Shaping a minibinder against a DUF1934 protein

The starting design was a 63-residue, three-helix minibinder lying against the strands of its target, a DUF1934 domain-containing protein from Bacilli. All structures and binding changes here were computed, and none was confirmed by measurement.

Target sequence: MANESGKTVKIKLVSSIIPTEGELEQYEMWLEGSCVEKGNSHYLRYEEVQEDLQIQTTIKLNEANSFIMRKGGVNMRLPLNPDLRENGHYESPFGSLPLVTDTHQLAIEVVQSEKVSGQFKTHYDLIIGGNSVGHYKLDIQFTEV

Starting binder: SEEEIFEAVEEALKSGNPEAVLFLAIALARVLKELEGNGNGKKLKKKAIRYLFKALKFLFRRQ

Structure prediction before any mutation:
Amino acid sequence: MANESGKTVKIKLVSSIIPTEGELEQYEMWLEGSCVEKGNSHYLRYEEVQEDLQIQTTIKLNEANSFIMRKGGVNMRLPLNPDLRENGHYESPFGSLPLVTDTHQLAIEVVQSEKVSGQFKTHYDLIIGGNSVGHYKLDIQFTEV
Amino acid sequence: SEEEIFEAVEEALKSGNPEAVLFLAIALARVLKELEGNGNGKKLKKKAIRYLFKALKFLFRRQ
Repeated sequence: MANESGKTVKIKLVSSIIPTEGELEQYEMWLEGSCVEKGNSHYLRYEEVQEDLQIQTTIKLNEANSFIMRKGGVNMRLPLNPDLRENGHYESPFGSLPLVTDTHQLAIEVVQSEKVSGQFKTHYDLIIGGNSVGHYKLDIQFTEV
Repeated sequence: SEEEIFEAVEEALKSGNPEAVLFLAIALARVLKELEGNGNGKKLKKKAIRYLFKALKFLFRRQ
């Protein structure tokens, strides 16, 4: 059976949040994770530890639509579709917050020669209660180890 | 009232209580929806958005 656990990758993640007032906030993370190709999509997976909770993140890379999903200490799904606003959520045992994403950019490049490498860039607004509450940018680069 | 919600958000963020922050974010989402339909509210709407952004920043932790 073919190995579906994927290829081990190094991941550089730069996340930017653009508030209505104030300066852009940006952070950078270097992570090790996996990249699995399935159908027309690639899936990046990695883990973090925050406040003793292990958070697993899956990012679907697909030019028509992508998503960011986080499980563990949080349960969150953000669909990213450049053609349509999409419904996501933030969930916990104490309640659920419906989210809407308005995706302005979804750019994916994956190159597979001897090893896999790629880039994922997205800009989106997060909409709650019919209003944009934040503008988010995510820039991910990954390279097979 | 909306001002009571805003004060509660500040208190919940200061305490670091994710259950309280989420509950208040849901309340703020409801406030925004009501202001969209009928209201004297450009200033109140902006304030609700600002507090909701603070709540989300806490809840998302990073993406």

On the binder's second helix, Glu19, Leu22 and Ile26 met the target stretch from Tyr90 to Leu97. The third helix laid Leu52 and Leu56 against target Ile128 and Val133, and set Phe60 among target Met76, Tyr90, Leu99 and Leu126. The binder's tail, residues 61 to 63, reached target Tyr27, Glu48, Glu51 and Arg70. Each variant was compared with the working design, the best one up to that point.

The interaction between the target and the E36M+F53P+L56H variant was predicted to suffer greatly. Binder Glu36 had been peripheral, but Phe53 had covered target Ile17 and Pro19, and Leu56 target Ile128 and Val133. The variant could not be placed reliably. Proline may have disrupted the third helix, since it lacks the backbone hydrogen that helical bonding requires.

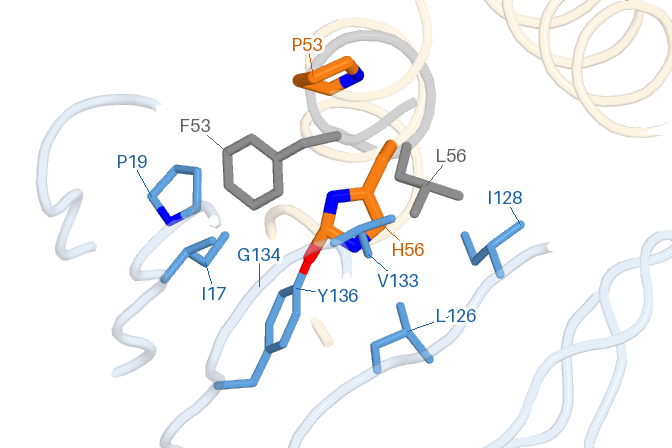
L56H+F53P near target Ile17, Pro19, Ile128 and Val133, with old side chains gray, new ones orange and target residues blue. Here and below, any dashes link polar atoms that lie close in one sampled model; the text counts only contacts that most of the models share.

My read on I26Y+K45T+R62V was a probable loss in predicted affinity. Binder Tyr26 added contact with target Gly95, but the shorter Thr45 lost a hydrogen bond to target Asn131, and Val62 lost the salt bridge to target Glu48. Neither loss was tested alone, and the starting design was kept.

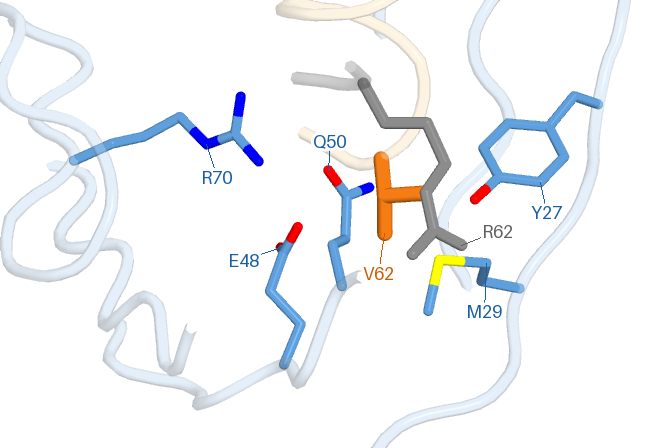
R62V beside target Tyr27, Met29, Glu48 and Arg70.

With F60M+R62L, binding was predicted to be better. Binder Met60 kept the backbone hydrogen bond to target Arg70 and moved against target Tyr136. Binder Leu62 lay on target Ser15 and Tyr27, so the salt bridge to Glu48 appeared dispensable. Flexible, nonpolar side chains may have suited this partly aromatic surface, though neither replacement was isolated. This became the working design.

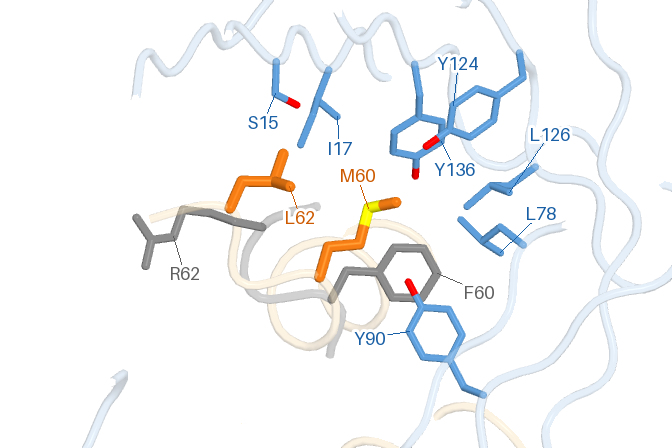
F60M+R62L among target Ser15, Tyr90 and Tyr136.

For E36N+L52I+Q63H, the modelled interaction suffered. Binder Asn36, on the second helix, kept a hydrogen bond to target Asn131 and added one to the backbone of target Gly129. Binder Ile52 kept its partners, and His63 remained marginal. Binder Phe53 and Leu56 slipped off target Val133, but the contacts offered no clear cause.

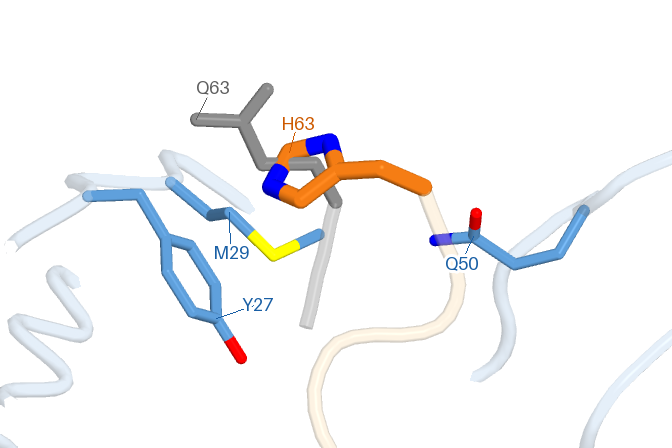
Q63H near target Tyr27, Met29 and Gln50.

I read V31I+N40K+Q63R as probably making no real difference to predicted affinity. Binder positions 31 and 40 had no lasting contact before or after. Binder Arg63 reached target Tyr27, Met29 and Gln50 and made a backbone hydrogen bond to target Ser15, perhaps offset by losses along the second helix. The variant was not adopted.

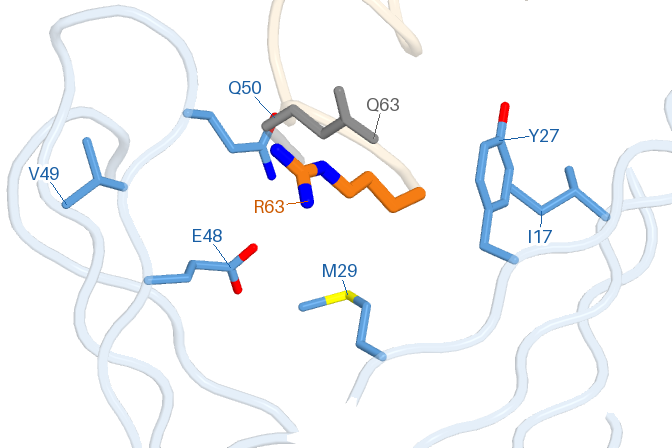
Q63R near target Tyr27, Met29 and Gln50, with the old binder laid onto the new pose.

Once L32I+L59S+L62D was made, predicted binding was much poorer. Binder position 32 stayed peripheral, Ser59 lost target Val74, and Asp62 gave up leucine's packing against target Ser15 and Tyr27. Short polar groups probably covered this surface badly, and aspartate brought a negative charge toward a region already holding target Glu48.

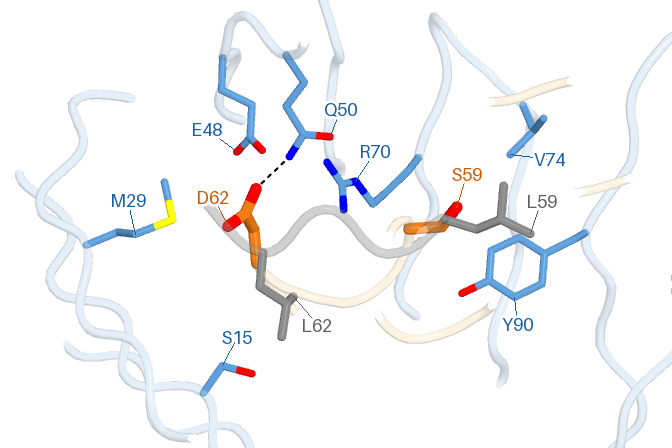
L62D+L59S near target Ser15, Gln50, Val74 and Tyr90.

The target's interaction with L59V+L62M+Q63D was also expected to suffer greatly. Binder Val59 lost target Val74, Met62 moved to target Ile17 and Tyr136, and Asp63 met target Tyr27. The second helix shed contacts too. As in the previous variant, a shortened position 59 came with an acidic tail, and either could have been costly.

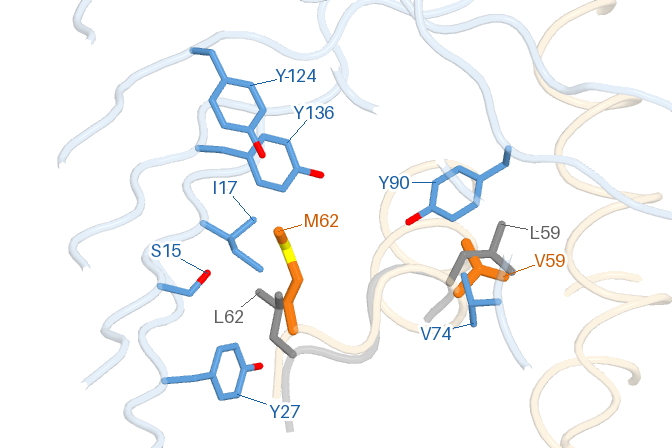
L62M+L59V near target Ile17, Val74, Tyr90 and Tyr136.

My reading of I26F+L52N+L62R was a probable large drop in computed affinity. Binder Phe26 retained only target Leu97, Asn52 lost target Val133, and Arg62 merely grazed the surface without recovering its original salt bridge. Placing a polar amide against the hydrophobic target Ile128 plausibly contributed.

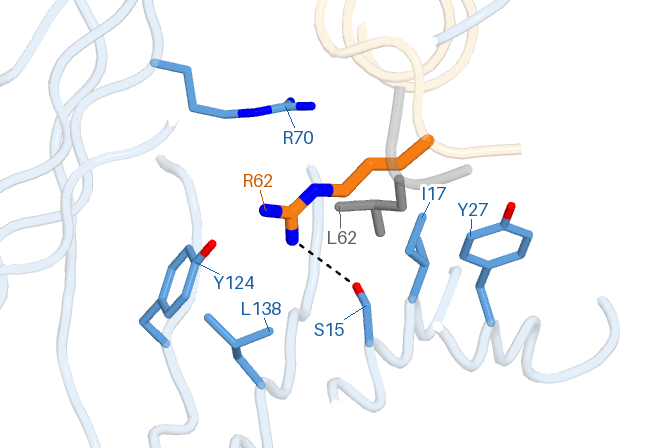
L62R beside target Ser15, Ile17 and Arg70.

With L22N+I26Q, binding was expected to be poorer. Both new amides on the second helix formed hydrogen bonds, Asn22 to target Ser92 and Gln26 to the backbone of target Ser96. They gave up broad packing, however, including both contacts with target Leu97. Such bonds may have paid little, because water already satisfies exposed amides.

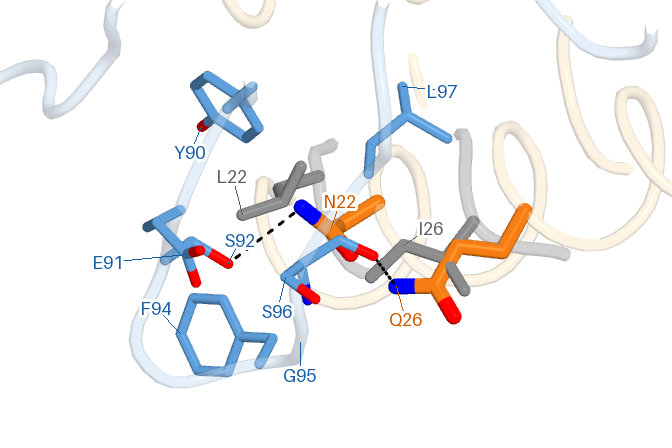
L22N+I26Q along target Ser92, Phe94, Ser96 and Leu97.

The modelled interaction with L22Y+F53Y+Q63H benefited. Binder Tyr22 lay along target Phe94 to Ser96 and hydrogen-bonded to the Ser96 backbone. Binder Tyr53 still covered target Ile17 and Pro19 while bonding to target Glu25, and binder His63 bonded to target Gln50. Rings offering both packing and polar bonds may have helped, but the pose also shifted, so credit could not be divided. This became the working design.

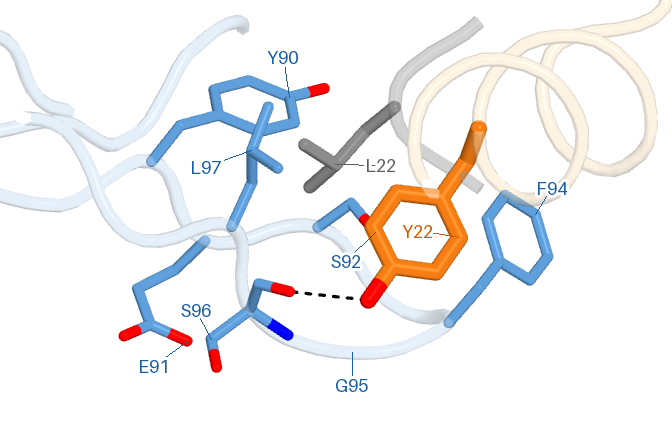
L22Y along target Phe94, Gly95 and Ser96.

I read V9A+Y22F+R61G as a probable loss in predicted affinity. Binder position 9, on the first helix, lay outside the interface. Binder Phe22 packed widely but lost the bond to target Ser96. Binder Gly61 surrendered packing against target Gln50 and Leu53 and a backbone bond to target Arg70. Its neighbours lost contacts too, suggesting that glycine loosened the tail.

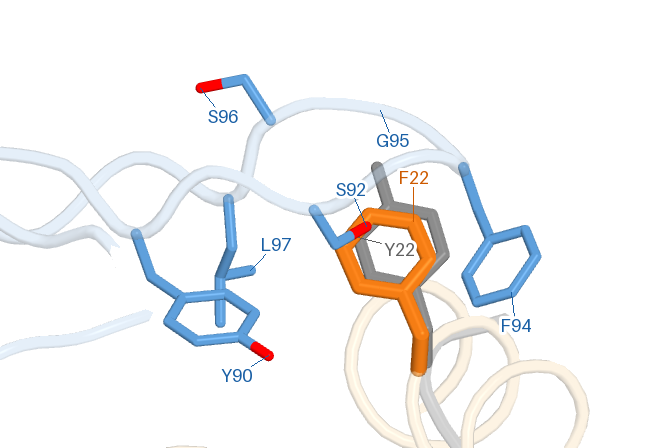
Y22F beside target Tyr90, Phe94 and Ser96.

When A29I+R50K+L56T was made, predicted binding was better. On the second helix, Ile29 rested against target Ile128 and Gly129, which alanine had scarcely reached. Binder Lys50 stayed on target Glu21, while Thr56 kept target Ile128 and left target Val133, now met by binder Tyr53. Filling space at position 29 was a plausible but unisolated cause. All three replacements entered the working design.

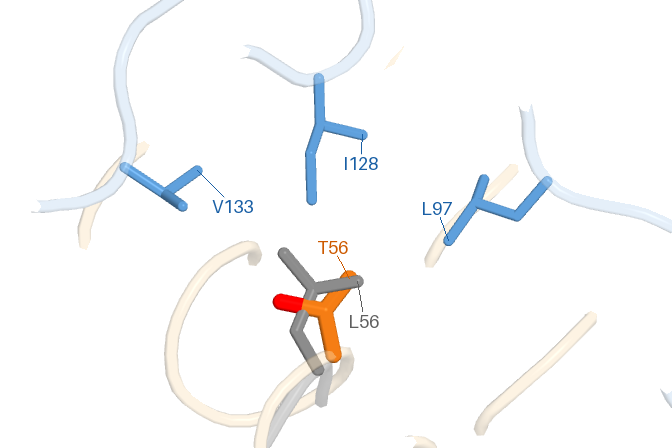
L56T near target Leu97, Ile128 and Val133.

The interaction with K45Y+I49S+H63Q was predicted to suffer. On the third helix, Tyr45 gained a hydrogen bond to target Asn131, but the small Ser49 lost packing against target Thr20, Glu21 and Asn131. Binder Gln63 also lost histidine's contacts with target Met29 and Glu48. One new bond apparently could not make up for this.

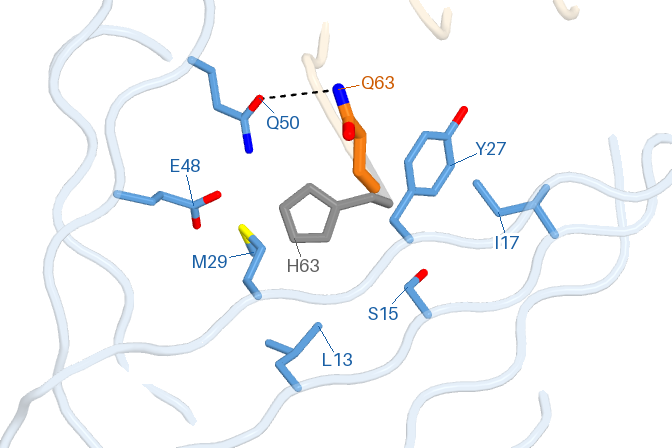
H63Q among target Tyr27, Met29, Glu48 and Gln50.

My read on Y22S+M60L+R61Y was that computed affinity probably fell. Binder Leu60 matched methionine, which by now sat against target Met76, Tyr90 and Leu99. The likelier costs lay elsewhere: binder Ser22 traded ring packing for a bond to target Ser92, and Tyr61 lost the salt bridge to target Glu51 and the backbone bond to target Arg70.

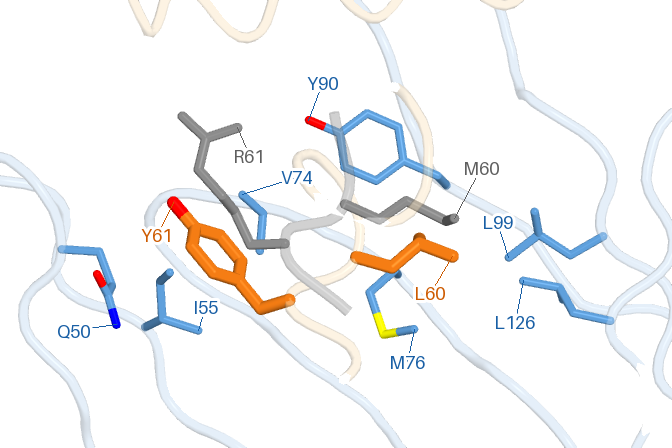
R61Y+M60L near target Gln50, Ile55, Met76 and Tyr90.

With G41D+L52I, binding was expected to be comparable, and the working design stood. Binder position 41 sat in a loop without lasting target contact, and Ile52 covered target Ile128 and Val133 as leucine had. This hinted that L52I had not caused the earlier loss with E36N+L52I+Q63H, although the background differed.

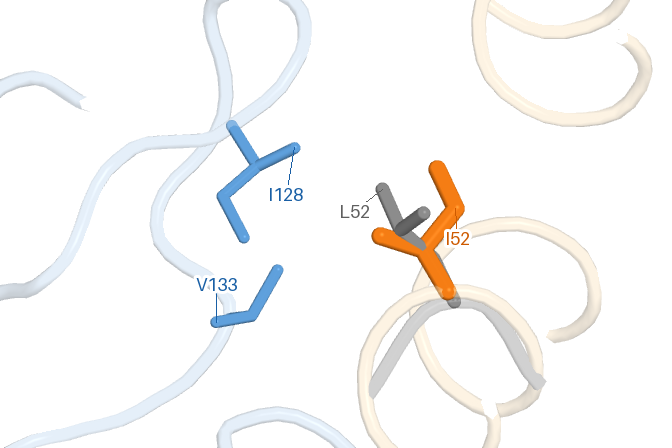
L52I against target Ile128 and Val133.

For L59F+M60Q, the computed interaction suffered. At the end of the third helix, Phe59 added contact with target Leu97. Binder Gln60 hydrogen-bonded to target Tyr136 but left target Tyr90 and Leu99. An amide may have been a poor match for that hydrophobic site, though the bulkier neighbour could also have been responsible.

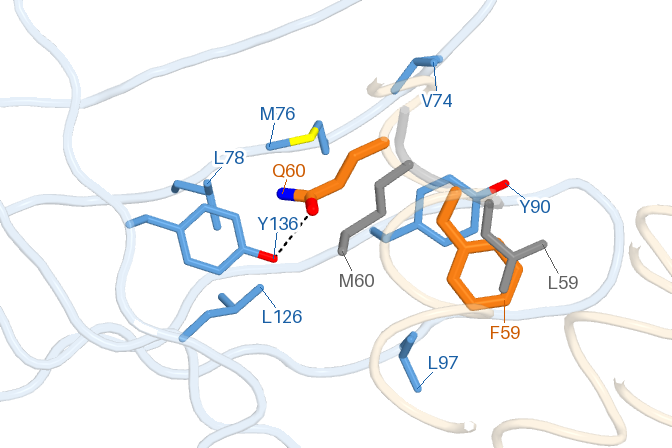
M60Q+L59F among target Met76, Tyr90, Leu97 and Tyr136.

I read Y22F+R61K+H63R as probably no real change in predicted affinity, and it was not adopted. Binder Phe22 preserved ring packing, Lys61 kept the salt bridge to target Glu51, and Arg63 still engaged target Ser15, Tyr27 and Gln50. The hydroxyl of binder Tyr22 thus seemed expendable, pointing toward glycine or the first-helix replacement as the trouble in V9A+Y22F+R61G.

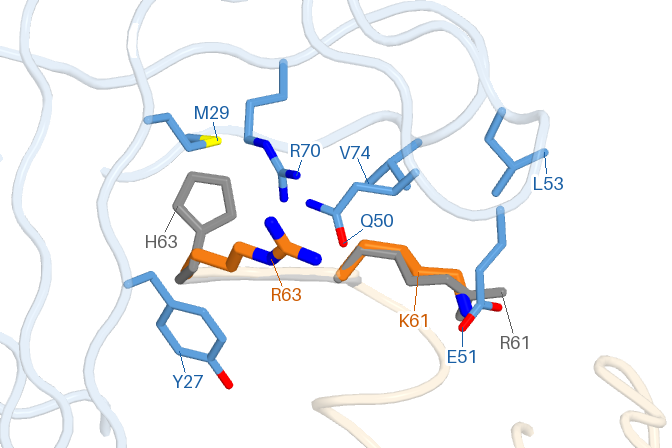
R61K+H63R near target Tyr27, Gln50, Glu51 and Arg70.

Once I26F+L59F+L62A was made, modelled binding was poorer. Both new phenylalanines reached target Leu97, but binder Ala62 lost leucine's contacts with target Met76, Leu78 and Tyr136. Vacating that hydrophobic patch was a reasonable explanation, although each phenylalanine had also appeared in an earlier losing variant.

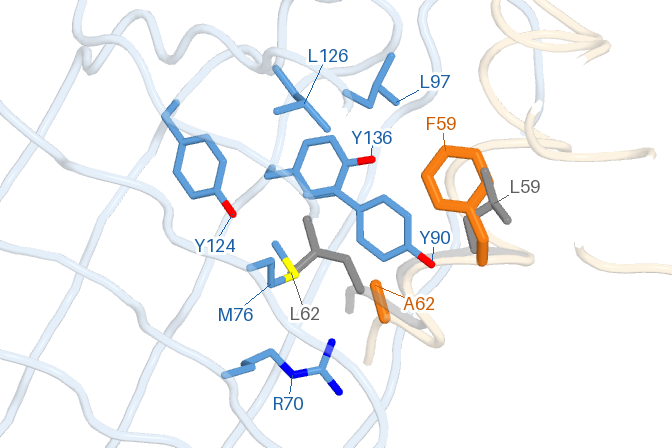
L62A+L59F near target Met76, Tyr90, Leu97 and Tyr136.

The interaction between the target and Y22H+Y53V was predicted to suffer greatly. Binder His22 still touched target Phe94 and Gly95, but bonded to Ser92 instead of Ser96. Binder Val53 retained only target Val133, abandoning target Ile17, Pro19 and Glu25. Valine was probably too short to span those strands, though the two effects were not separated.

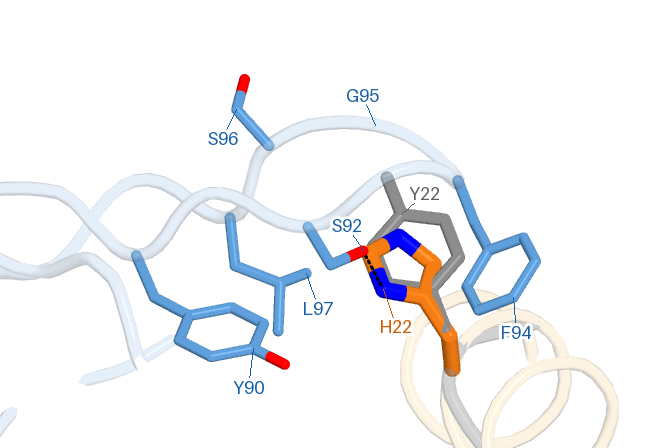
Y22H beside target Ser92, Phe94, Gly95 and Ser96.

The best design overall therefore combined F60M+R62L, L22Y+F53Y+Q63H and A29I+R50K+L56T. It was predicted to bind far better than the starting design, with a confidently modelled interface.

Final binder: SEEEIFEAVEEALKSGNPEAVYFLAIALIRVLKELEGNGNGKKLKKKAIKYLYKATKFLMRLH

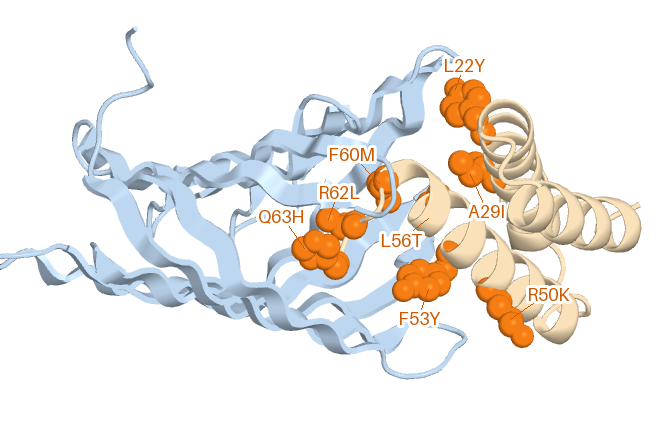
The final complex, with the target pale blue, the binder pale orange and side chains that differ from the start as orange spheres.

Because replacements always came in groups, the preferences at single positions remained inferences. On the binder's second helix, the predictions favored tyrosine or phenylalanine at 22 against target Phe94 to Ser96, and isoleucine at 29 against target Ile128. On the third helix they favored isoleucine at 49, leucine or isoleucine at 52, and tyrosine at 53 spanning target Ile17, Pro19 and Glu25. Threonine was accommodated at 56, while leucine at 59 and methionine at 60 suited the surface around target Tyr90.

In the binder's tail, the predictions favored a positive charge at 61 for target Glu51, leucine at 62 for target Met76, Leu78 and Tyr136, and histidine or arginine at 63 for target Tyr27 and Gln50, with backbone bonds from positions 60 and 61 to target Arg70 intact. They disfavored variants with proline in the third helix, glycine or aspartate in the tail, or small or polar substitutes at binder positions 22, 49, 52, 53, 59, 60 and 62. New hydrogen bonds tended to accompany predicted gains only when the surrounding packing was preserved.